Changing a nanobody against an AlpA family transcriptional regulator

The target is an AlpA family transcriptional regulator from Pseudomonadota, possibly a single domain of it: MQSQPVTLIRRVELQRRVGLSKSAIYDRLDPKSTRHDPSFPRPVSLGGGRAVGFLEHEVDAYIAALVEASRAAA

The starting nanobody, numbered sequentially along its chain: QVQLQESGGGLVQPGGSLRLSCAASGTIISITILGWYRQAPGKERELVASILGDGLTLYAESVEGRFTISRDNVKNTLYLQMNSLKPEDTAMYYCRDFTTRSWGQGTQVTVSS

Structure prediction before any mutation:
């Protein structure tokens, strides 16, 4: 029943939405980083090359989750 | 389909301890952001502890130093260790997966002499 458009955003827009630098995003994605965050949205290949996107709904859900999880401790 | 099942609640005397468990299915807790809420009679539901994807834990002031949130990725289970319990901790405790926006059904904790 629920059929919704799937929207991909690119890394620059992801940076704007989450407020993180390029290197901070790479750190969250890199399993070898001390700042690795397995809950961070995973990139989706756009085919053929190195181009990747991120699912907008996953980015939105991640931000909403962080906001909720952080507010109780403030 | 995500299911969260809490257990471990019960009646305990002030100063006692309990460990709550939240067994998850339909989701992988190692890649989610998780927490515990509680709701006392006549009060709004309040977040008492969270654990972020990178492992950072956060606590409400009312429980800091007494409660410890943790997870076991092998058992796919979230825990809340509650020490030095007070009558004010009496509430229904709910597991919350913030990433999937899922709730458990709750487990009752009653702290009474």
């Amino acid at each position: 029943m629920q059929s919704q458009p799937v929207t991909l955003i690119r890394r620059v827009e992801l940076q704007r939405r989450v407020g993180l630098s390029k290197s901070a995003i790479y750190d969250r994605l890199d399993p070898k980083s001390t700042r690795h965050d397995p809950s961070f949205p995973r990139p989706v290949s756009l085919g053929g090359g190195r181009a990747v996107g991120f699912l907008e709904h996953e980015v939105d859900a991640y931000i909403a989750a962080l906001v909720e999880a952080s507010r109780a401790a403030a | 389909q995500v299911q969260l099942q809490e257990s471990g609640g019960g009646l305990v005397q002030p100063g006692g301890s309990l460990r709550l468990s939240c067994a998850a299915s339909g989701t992988i807790i190692s890649i989610t952001i998780l927490g515990w809420y509680r709701q006392a009679p006549g009060k709004e539901r309040e977040l008492v502890a969270s654990i972020l994807g990178d492992g950072l834990t956060l606590y409400a002031e009312s429980v800091e130093g007494r409660f410890t949130i943790s997870r076991d990725n092998v058992k796919n289970t979230l825990y809340l260790q509650m020490n030095s319990l007070k009558p004010e901790d009496t509430a229904m405790y709910y597991c919350r997966d913030f990433t999937t926006r899922s709730w458990g059904q709750g487990t009752q904790v009653t702290v009474s002499s």

All structures and binding changes here are computational predictions, not laboratory measurements.

Where Ile31→Phe and Phe98→Trp are made together, the binder's predicted affinity slips a long way. In the starting design, Ile31 of CDR1 rests on the target's loop residue Pro38, and Phe98 of CDR3 lies across Ala65, Glu68 and Ala69 of a target helix. The mutant cannot be placed reliably on the target. Both changes add bulk, so crowding at either site is plausible. The starting design remains the current lead.

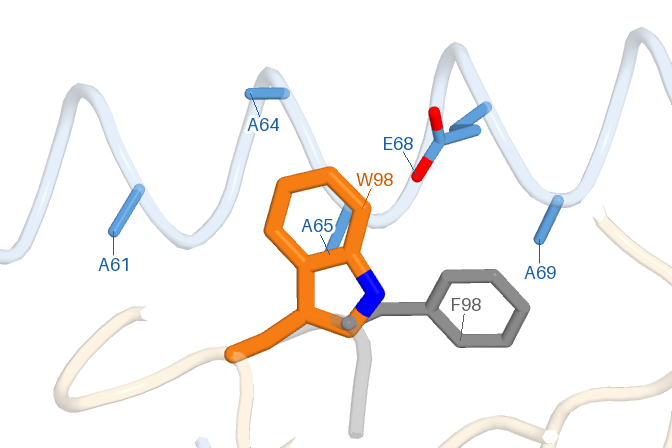
Phe98→Trp near target Ala65, Glu68 and Ala69, with the old side chain gray, the new one orange and target residues blue. Dashes in these pictures mark polar contacts in a single prediction; only those that persist from model to model count as bonds in the text.

Per the model, Leu52→Tyr probably impairs recognition of the target. Leu52 in CDR2 makes a hydrophobic contact with the target's Leu66. With tyrosine the binding position becomes uncertain, which suggests that the longer, polar-tipped ring is not easily accommodated among these particular neighbours. The change is dropped.

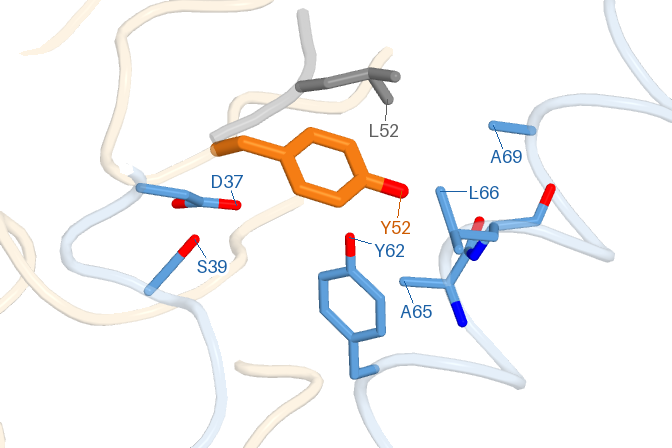
Leu52→Tyr near target Tyr62, Leu66 and Ala69.

Ile31→Tyr with Arg96→Gly: a much worse binder, by prediction. Arg96 in CDR3 forms a salt bridge with the target's Glu68, which glycine cannot replace, and the tyrosine puts a ring where isoleucine meets target Pro38. No dependable complex emerges. Losing the charge pair is a likely cost, though its share cannot be separated from that of the ring.

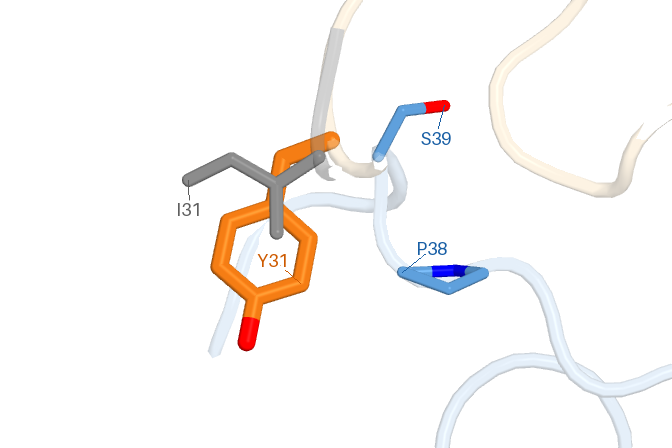
Ile31→Tyr, laid onto the earlier design's pose, near target Pro38 and Ser39.

With Ile33→Val and Thr99→Leu, the modelled binder appears to bind the target far less tightly. Ile33 in CDR1 nestles among the target's Ser39, Tyr62, Ala65 and Leu66, whereas Thr99 in CDR3 only grazes Ala65. The mutant has no well-defined placement. Valine, a carbon shorter, may underfill this largely hydrophobic patch, or the larger leucine may intrude at its edge.

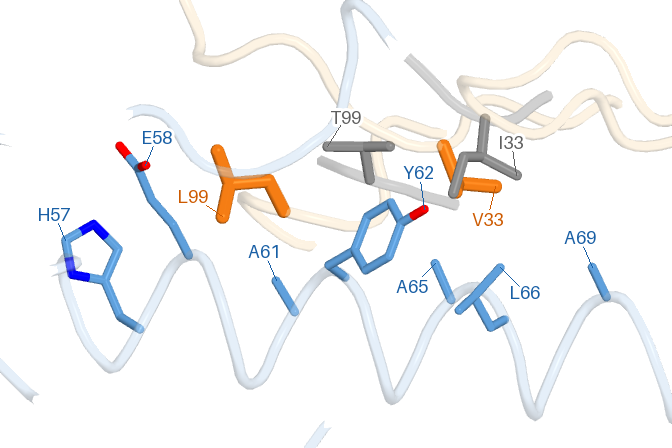
Ile33→Val and Thr99→Leu near target Ala61, Tyr62, Ala65 and Leu66.

Where Tyr59→Val is combined with Arg96→Asn, computed affinity slips sharply. Tyr59 in CDR2 has only a glancing contact with the target's Ala73. Asparagine is neutral and shorter than arginine, so it cannot keep the salt bridge to target Glu68, and the model is unsure where the binder sits. Suspicion again falls on the loss of Arg96, again without isolating it.

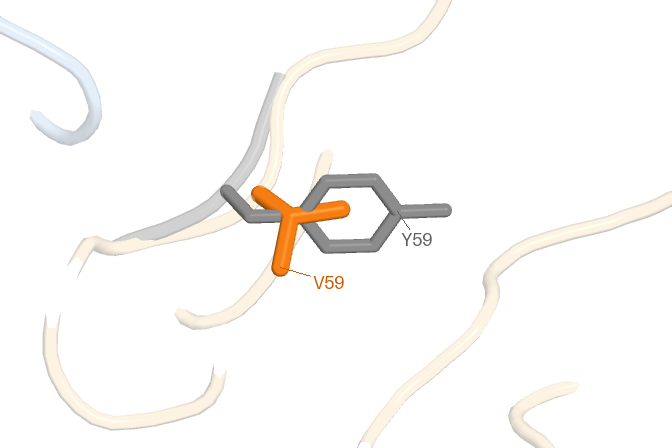
Tyr59→Val, laid onto the earlier design's pose, with no target residue close enough to be drawn.

Per the model, Ile31→Asp with Ser50→Lys probably impairs recognition of the target severely. Ser50 in CDR2 sits against the target's Ala69 and hydrogen bonds to its backbone. The mutant's docking is unresolved. A long, charged lysine seems ill suited to so close an approach, and aspartate gives up the hydrophobic contact with target Pro38, so either could be responsible.

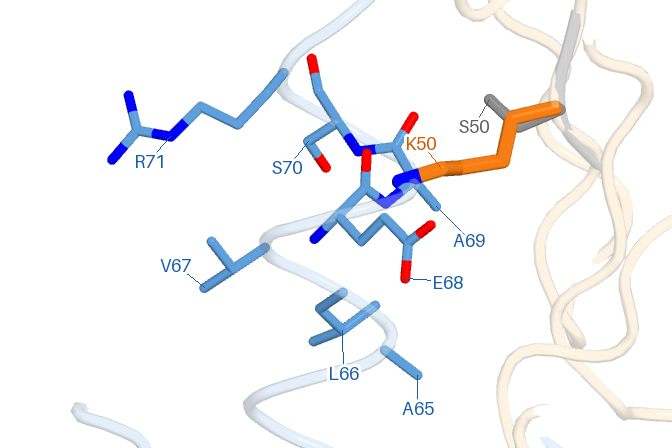
Ser50→Lys, laid onto the earlier design's pose, near target Leu66, Ala69 and Ser70.

Leu58→Asn: a worse binder in the prediction. Leu58 in CDR2 leans on the target's Ser70 and Ala73, where the helix gives way to the C-terminal tail. With asparagine, no trustworthy arrangement is found. In this setting the amide apparently does not repay the lost nonpolar contact, and the starting design is still the current lead.

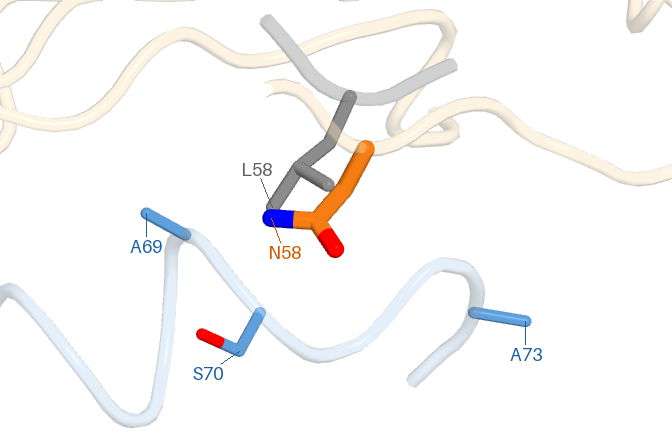
Leu58→Asn near target Ala69, Ser70 and Ala73.

With Ile31→Arg, the binder appears in the model to bind the target more tightly. Arginine keeps the contact with target Pro38, as its long aliphatic stem allows. It also brings a positive charge close to the target's Arg42, which would ordinarily be unfavourable, so the contacts do not explain the gain. This mutant becomes the current lead, and Arg31 is carried forward.

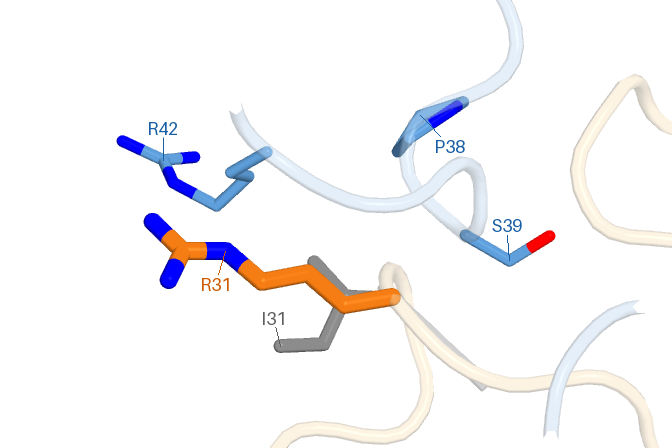
Ile31→Arg near target Pro38, Ser39 and Arg42.

Where Leu52→Arg and Tyr59→Ile are made, expected affinity slips. Arg52 still lies against target Leu66, but its charge comes near the target's Arg28. Ile59 loses the tyrosine's faint contact with target Ala72 and Ala73, and the binder's Asp54 now sits close to the like-charged target Asp37. Repulsion may account for the decline, although Arg31 shows that like charges nearby are not always costly. Neither change is kept.

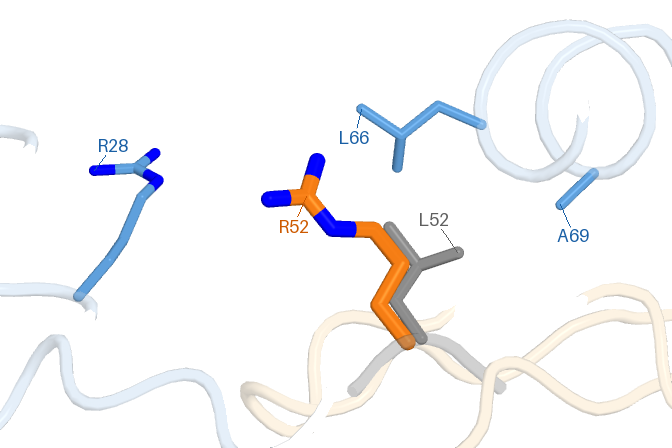
Leu52→Arg near target Arg28, Leu66 and Ala69.

Per the model, Leu52→Val probably does great harm to recognition of the target. The leucine's contact with target Leu66 gives way to a complex too uncertain to interpret. Valine is also hydrophobic, but it is shorter and branches next to the backbone, so this position seems to need reach as well as a nonpolar surface.

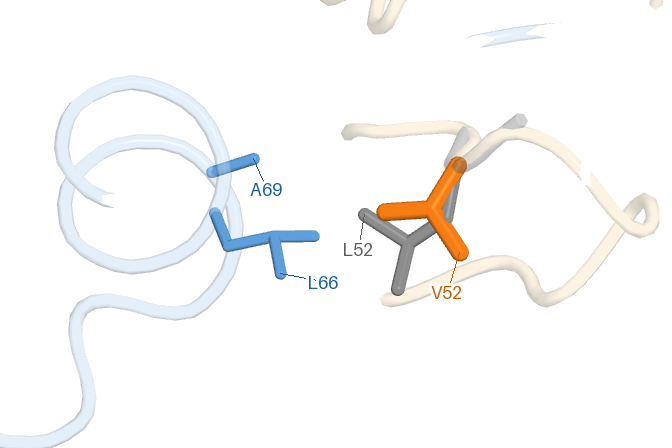
Leu52→Val near target Leu66 and Ala69.

Leu58→Asn with Phe98→Leu: essentially no change in predicted binding. In the current lead, Leu58 only brushes the target's Ala69 and Ser70, and asparagine does the same. Leu98 covers target Ala65, Glu68 and Ala69 as phenylalanine does, suggesting that a ring is not required there. The binder's Tyr37 gains packing against target Glu68, and its Glu61 forms a backbone-to-backbone hydrogen bond with target Ala73. These bring no net advantage, and the current lead stays.

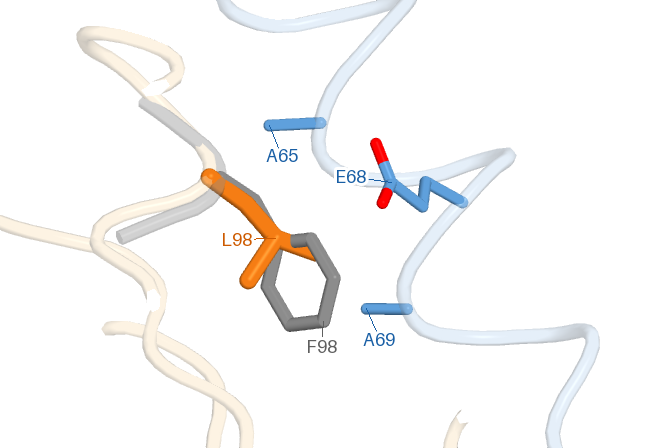
Phe98→Leu near target Ala65, Glu68 and Ala69.

With Ile33→Leu, the binder appears by computation to bind the target much less tightly. In the current lead, Ile33 touches the target's Tyr62, Ala65 and Leu66. Leucine keeps Ala65 and Leu66 but trades Tyr62 for Ser39. Since the two side chains are isomers, shape is the likely issue, with isoleucine's branching better placed to meet the target's aromatic ring. Ile33 is retained.

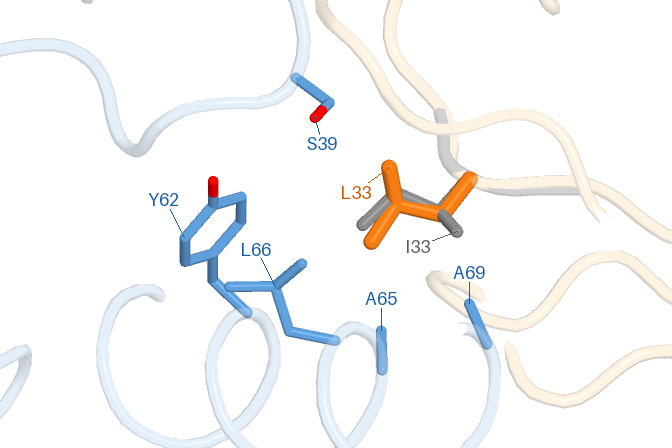
Ile33→Leu near target Ser39, Tyr62, Ala65 and Leu66.

Where Thr32→Asn accompanies Leu52→Tyr, modelled affinity falls steeply. Thr32 in CDR1 only skims the target's Ser39, while Leu52 supplies the contact with target Leu66. The mutant finds no convincing position. The tyrosine may again be hard to seat, or the asparagine may disturb the loop between the binder's Arg31 and Ile33; this pairing cannot tell them apart.

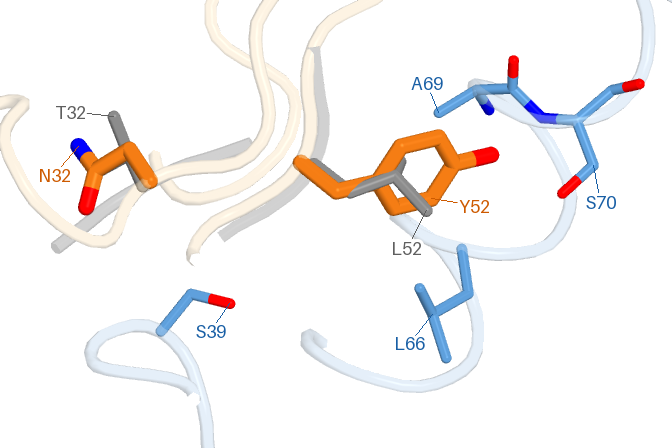
Leu52→Tyr and Thr32→Asn, laid onto the earlier design's pose, near target Ser39, Leu66, Ala69 and Ser70.

Per the model, Leu52→Tyr with Leu58→Asn probably enhances recognition of the target. Tyr52 keeps the contact with target Leu66, extends it to Ala69, and hydrogen bonds to the backbone of Ala69 and Ser70. Asn58 bonds to the backbone of the same residues, replacing leucine's weak touch. In the binder's framework, Ala60 now meets target Ala73, and Glu61 makes a backbone-to-backbone hydrogen bond with Ala73 and rests on Ala74.

The end of a helix exposes carbonyl groups that suit donors such as a hydroxyl and an amide. Each change alone lowers predicted binding in the starting design, so the two may depend on each other, although Arg31 is also present now. This mutant becomes the current lead, with both changes kept.

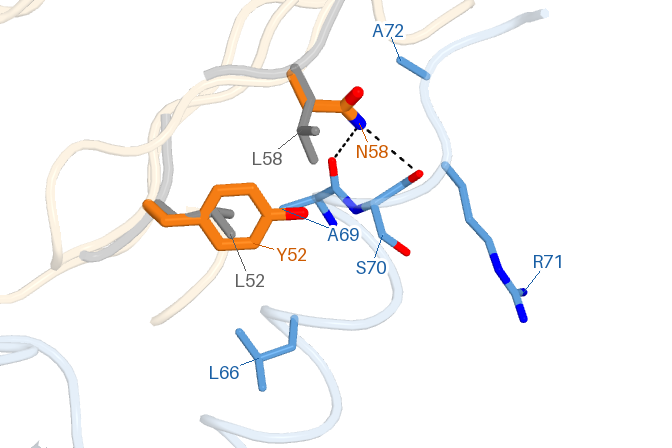
Leu52→Tyr and Leu58→Asn near target Leu66, Ala69 and Ser70.

Asp54→Arg with Phe98→Arg: a far worse binder, as modelled. Asp54 in CDR2 lies against the target's Asp37 and Phe98 against its Glu68, so positive charges might seem complementary. Yet the model cannot settle on a complex. Position 98 also covers target Ala65 and Ala69, a nonpolar surface that may reject a charged group, particularly with the binder's Arg96 already paired to Glu68. The effect of Arg54 alone is unknown.

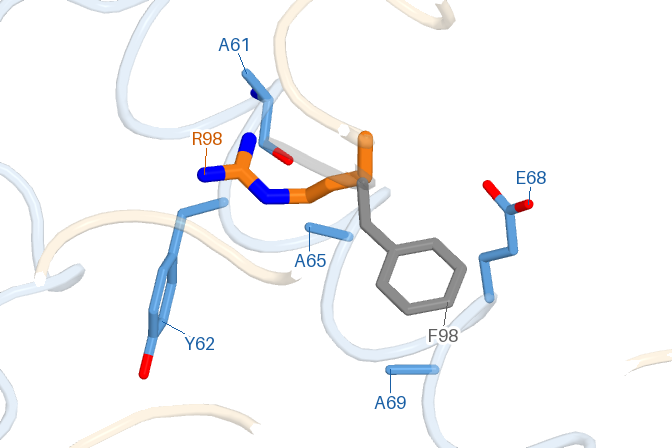
Phe98→Arg, laid onto the earlier design's pose, near target Ala65, Glu68 and Ala69.

With Arg31→Tyr and Asn58→Phe, the predicted complex appears to be much less tightly bound. Arg31 lies against target Arg42 in the current lead, while Tyr31 rests on Pro38. Phe58 touches target Ala69 but cannot make asparagine's hydrogen bonds to the backbone. The binder's Ser50 also loses its hold on Ala69, and its Ile33 parts from target Leu66.

New contacts form from binder Leu47 to target Glu68, binder Gly53 to target Ser39, and binder Ala60 to target Ala72. The pattern suggests a shifted binder whose gains do not make up for a weakened grip on the helix. Both changes are discarded.

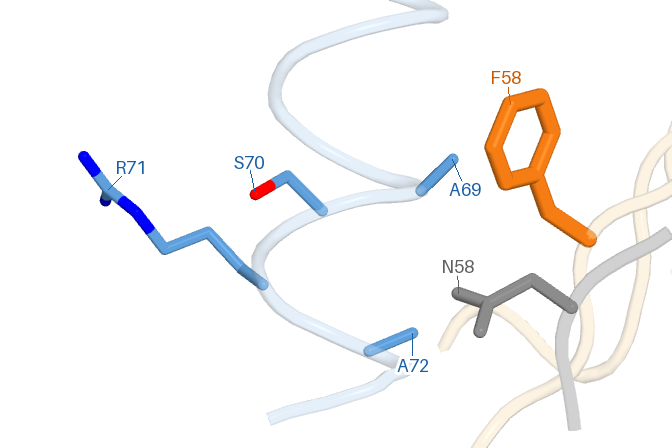
Asn58→Phe near target Ala69, Ser70, Arg71 and Ala72.

Where Tyr52→Trp is made, predicted affinity drops a great deal. Tyr52 both covers target Leu66 and Ala69 and hydrogen bonds to the backbone at the helix end. With tryptophan the binding geometry is in doubt. The indole is wider and holds its donor in a different place, so it probably cannot do both jobs.

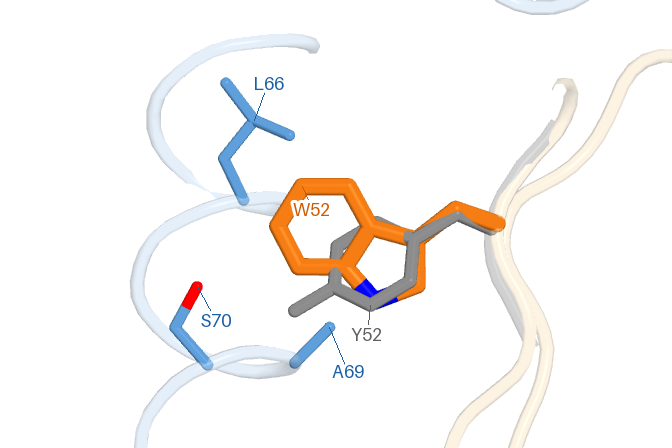
Tyr52→Trp near target Leu66, Ala69 and Ser70.

Per the model, Asn58→Tyr probably impairs recognition of the target heavily. Asn58 bonds to the backbone of target Ala69 and Ser70, whereas the mutant yields no credible placement. Tyrosine can donate a hydrogen bond, but from much farther out. Taken with the Phe58 mutant, this suggests that a ring fits poorly here alongside the binder's Tyr52. The current lead is unchanged.

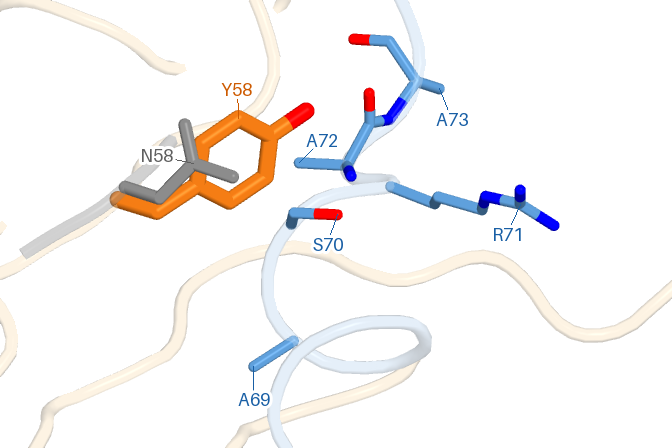
Asn58→Tyr, laid onto the earlier design's pose, near target Ala69, Ser70 and Ala73.

Ile28→Asp with Phe98→Leu: a better binder, according to the prediction. The binder's position 28, in CDR1, has no lasting contact with the target before or after. Leu98 keeps the contacts with target Ala65, Glu68 and Ala69. The binder's Arg96 adds packing against Glu68 and its Ala60 reaches target Ala72, while Tyr52 loses its hydrogen bond to Ala69. A smaller residue at 98 might let the binder settle closer, but leucine's earlier pairing is neutral, and neither change can be credited alone. Both are kept.

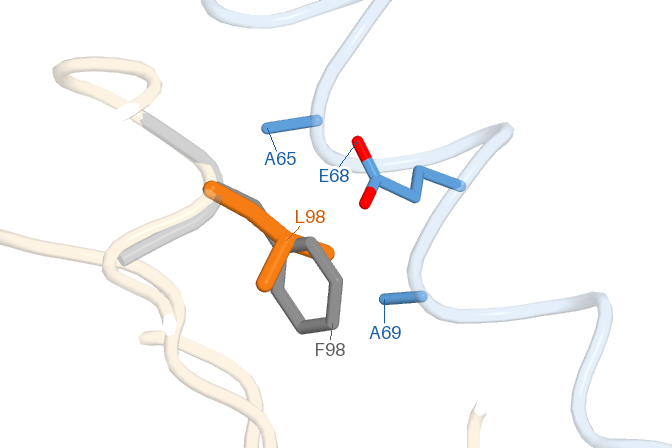
Phe98→Leu near target Ala65, Glu68 and Ala69.

This last mutant is the best design overall, carrying Ile28→Asp, Ile31→Arg, Leu52→Tyr, Leu58→Asn and Phe98→Leu. It is predicted to bind far better than the starting design, and its interface is modelled with confidence.

The final sequence: QVQLQESGGGLVQPGGSLRLSCAASGTDISRTILGWYRQAPGKERELVASIYGDGLTNYAESVEGRFTISRDNVKNTLYLQMNSLKPEDTAMYYCRDLTTRSWGQGTQVTVSS

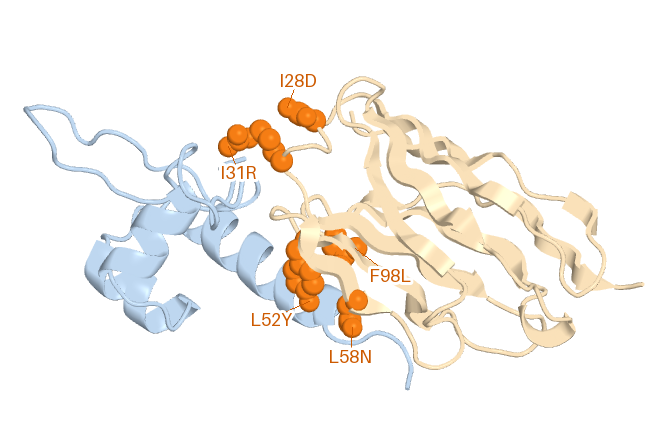
The whole final complex, with the target pale blue, the binder pale orange and side chains that differ from the start as orange spheres.

The predictions favor a binder that fits closely along the target's helix from Tyr62 to Ser70. Its nonpolar face is best served by isoleucine at binder position 33, against Tyr62, Ala65 and Leu66, and by leucine or phenylalanine at 98, over Ala65 and Ala69. Target Glu68 is met by a salt bridge from the binder's Arg96 and a hydrogen bond from its Tyr37.

At the helix end, the predictions favor well-placed donors to the target's backbone: a small serine at binder position 50, and Tyr52 and Asn58 as a pair. The binder's framework residues Glu46, Leu47, Ala60 and Glu61 hold the target's tail from Ala72 to Ala74. Arginine is preferred at binder position 31, where in the final design it hydrogen bonds to the backbone of target Pro38 and lies against Arg42 despite their like charges.

The predictions argue against leucine at binder position 33, valine or tryptophan at 52, and tyrosine at 58. With less certainty, since these come only in pairs, they also disfavor removing Arg96, shortening Ile33, or placing lysine at 50, arginine at 52, phenylalanine at 58, tryptophan or arginine at 98, or a ring or aspartate at 31.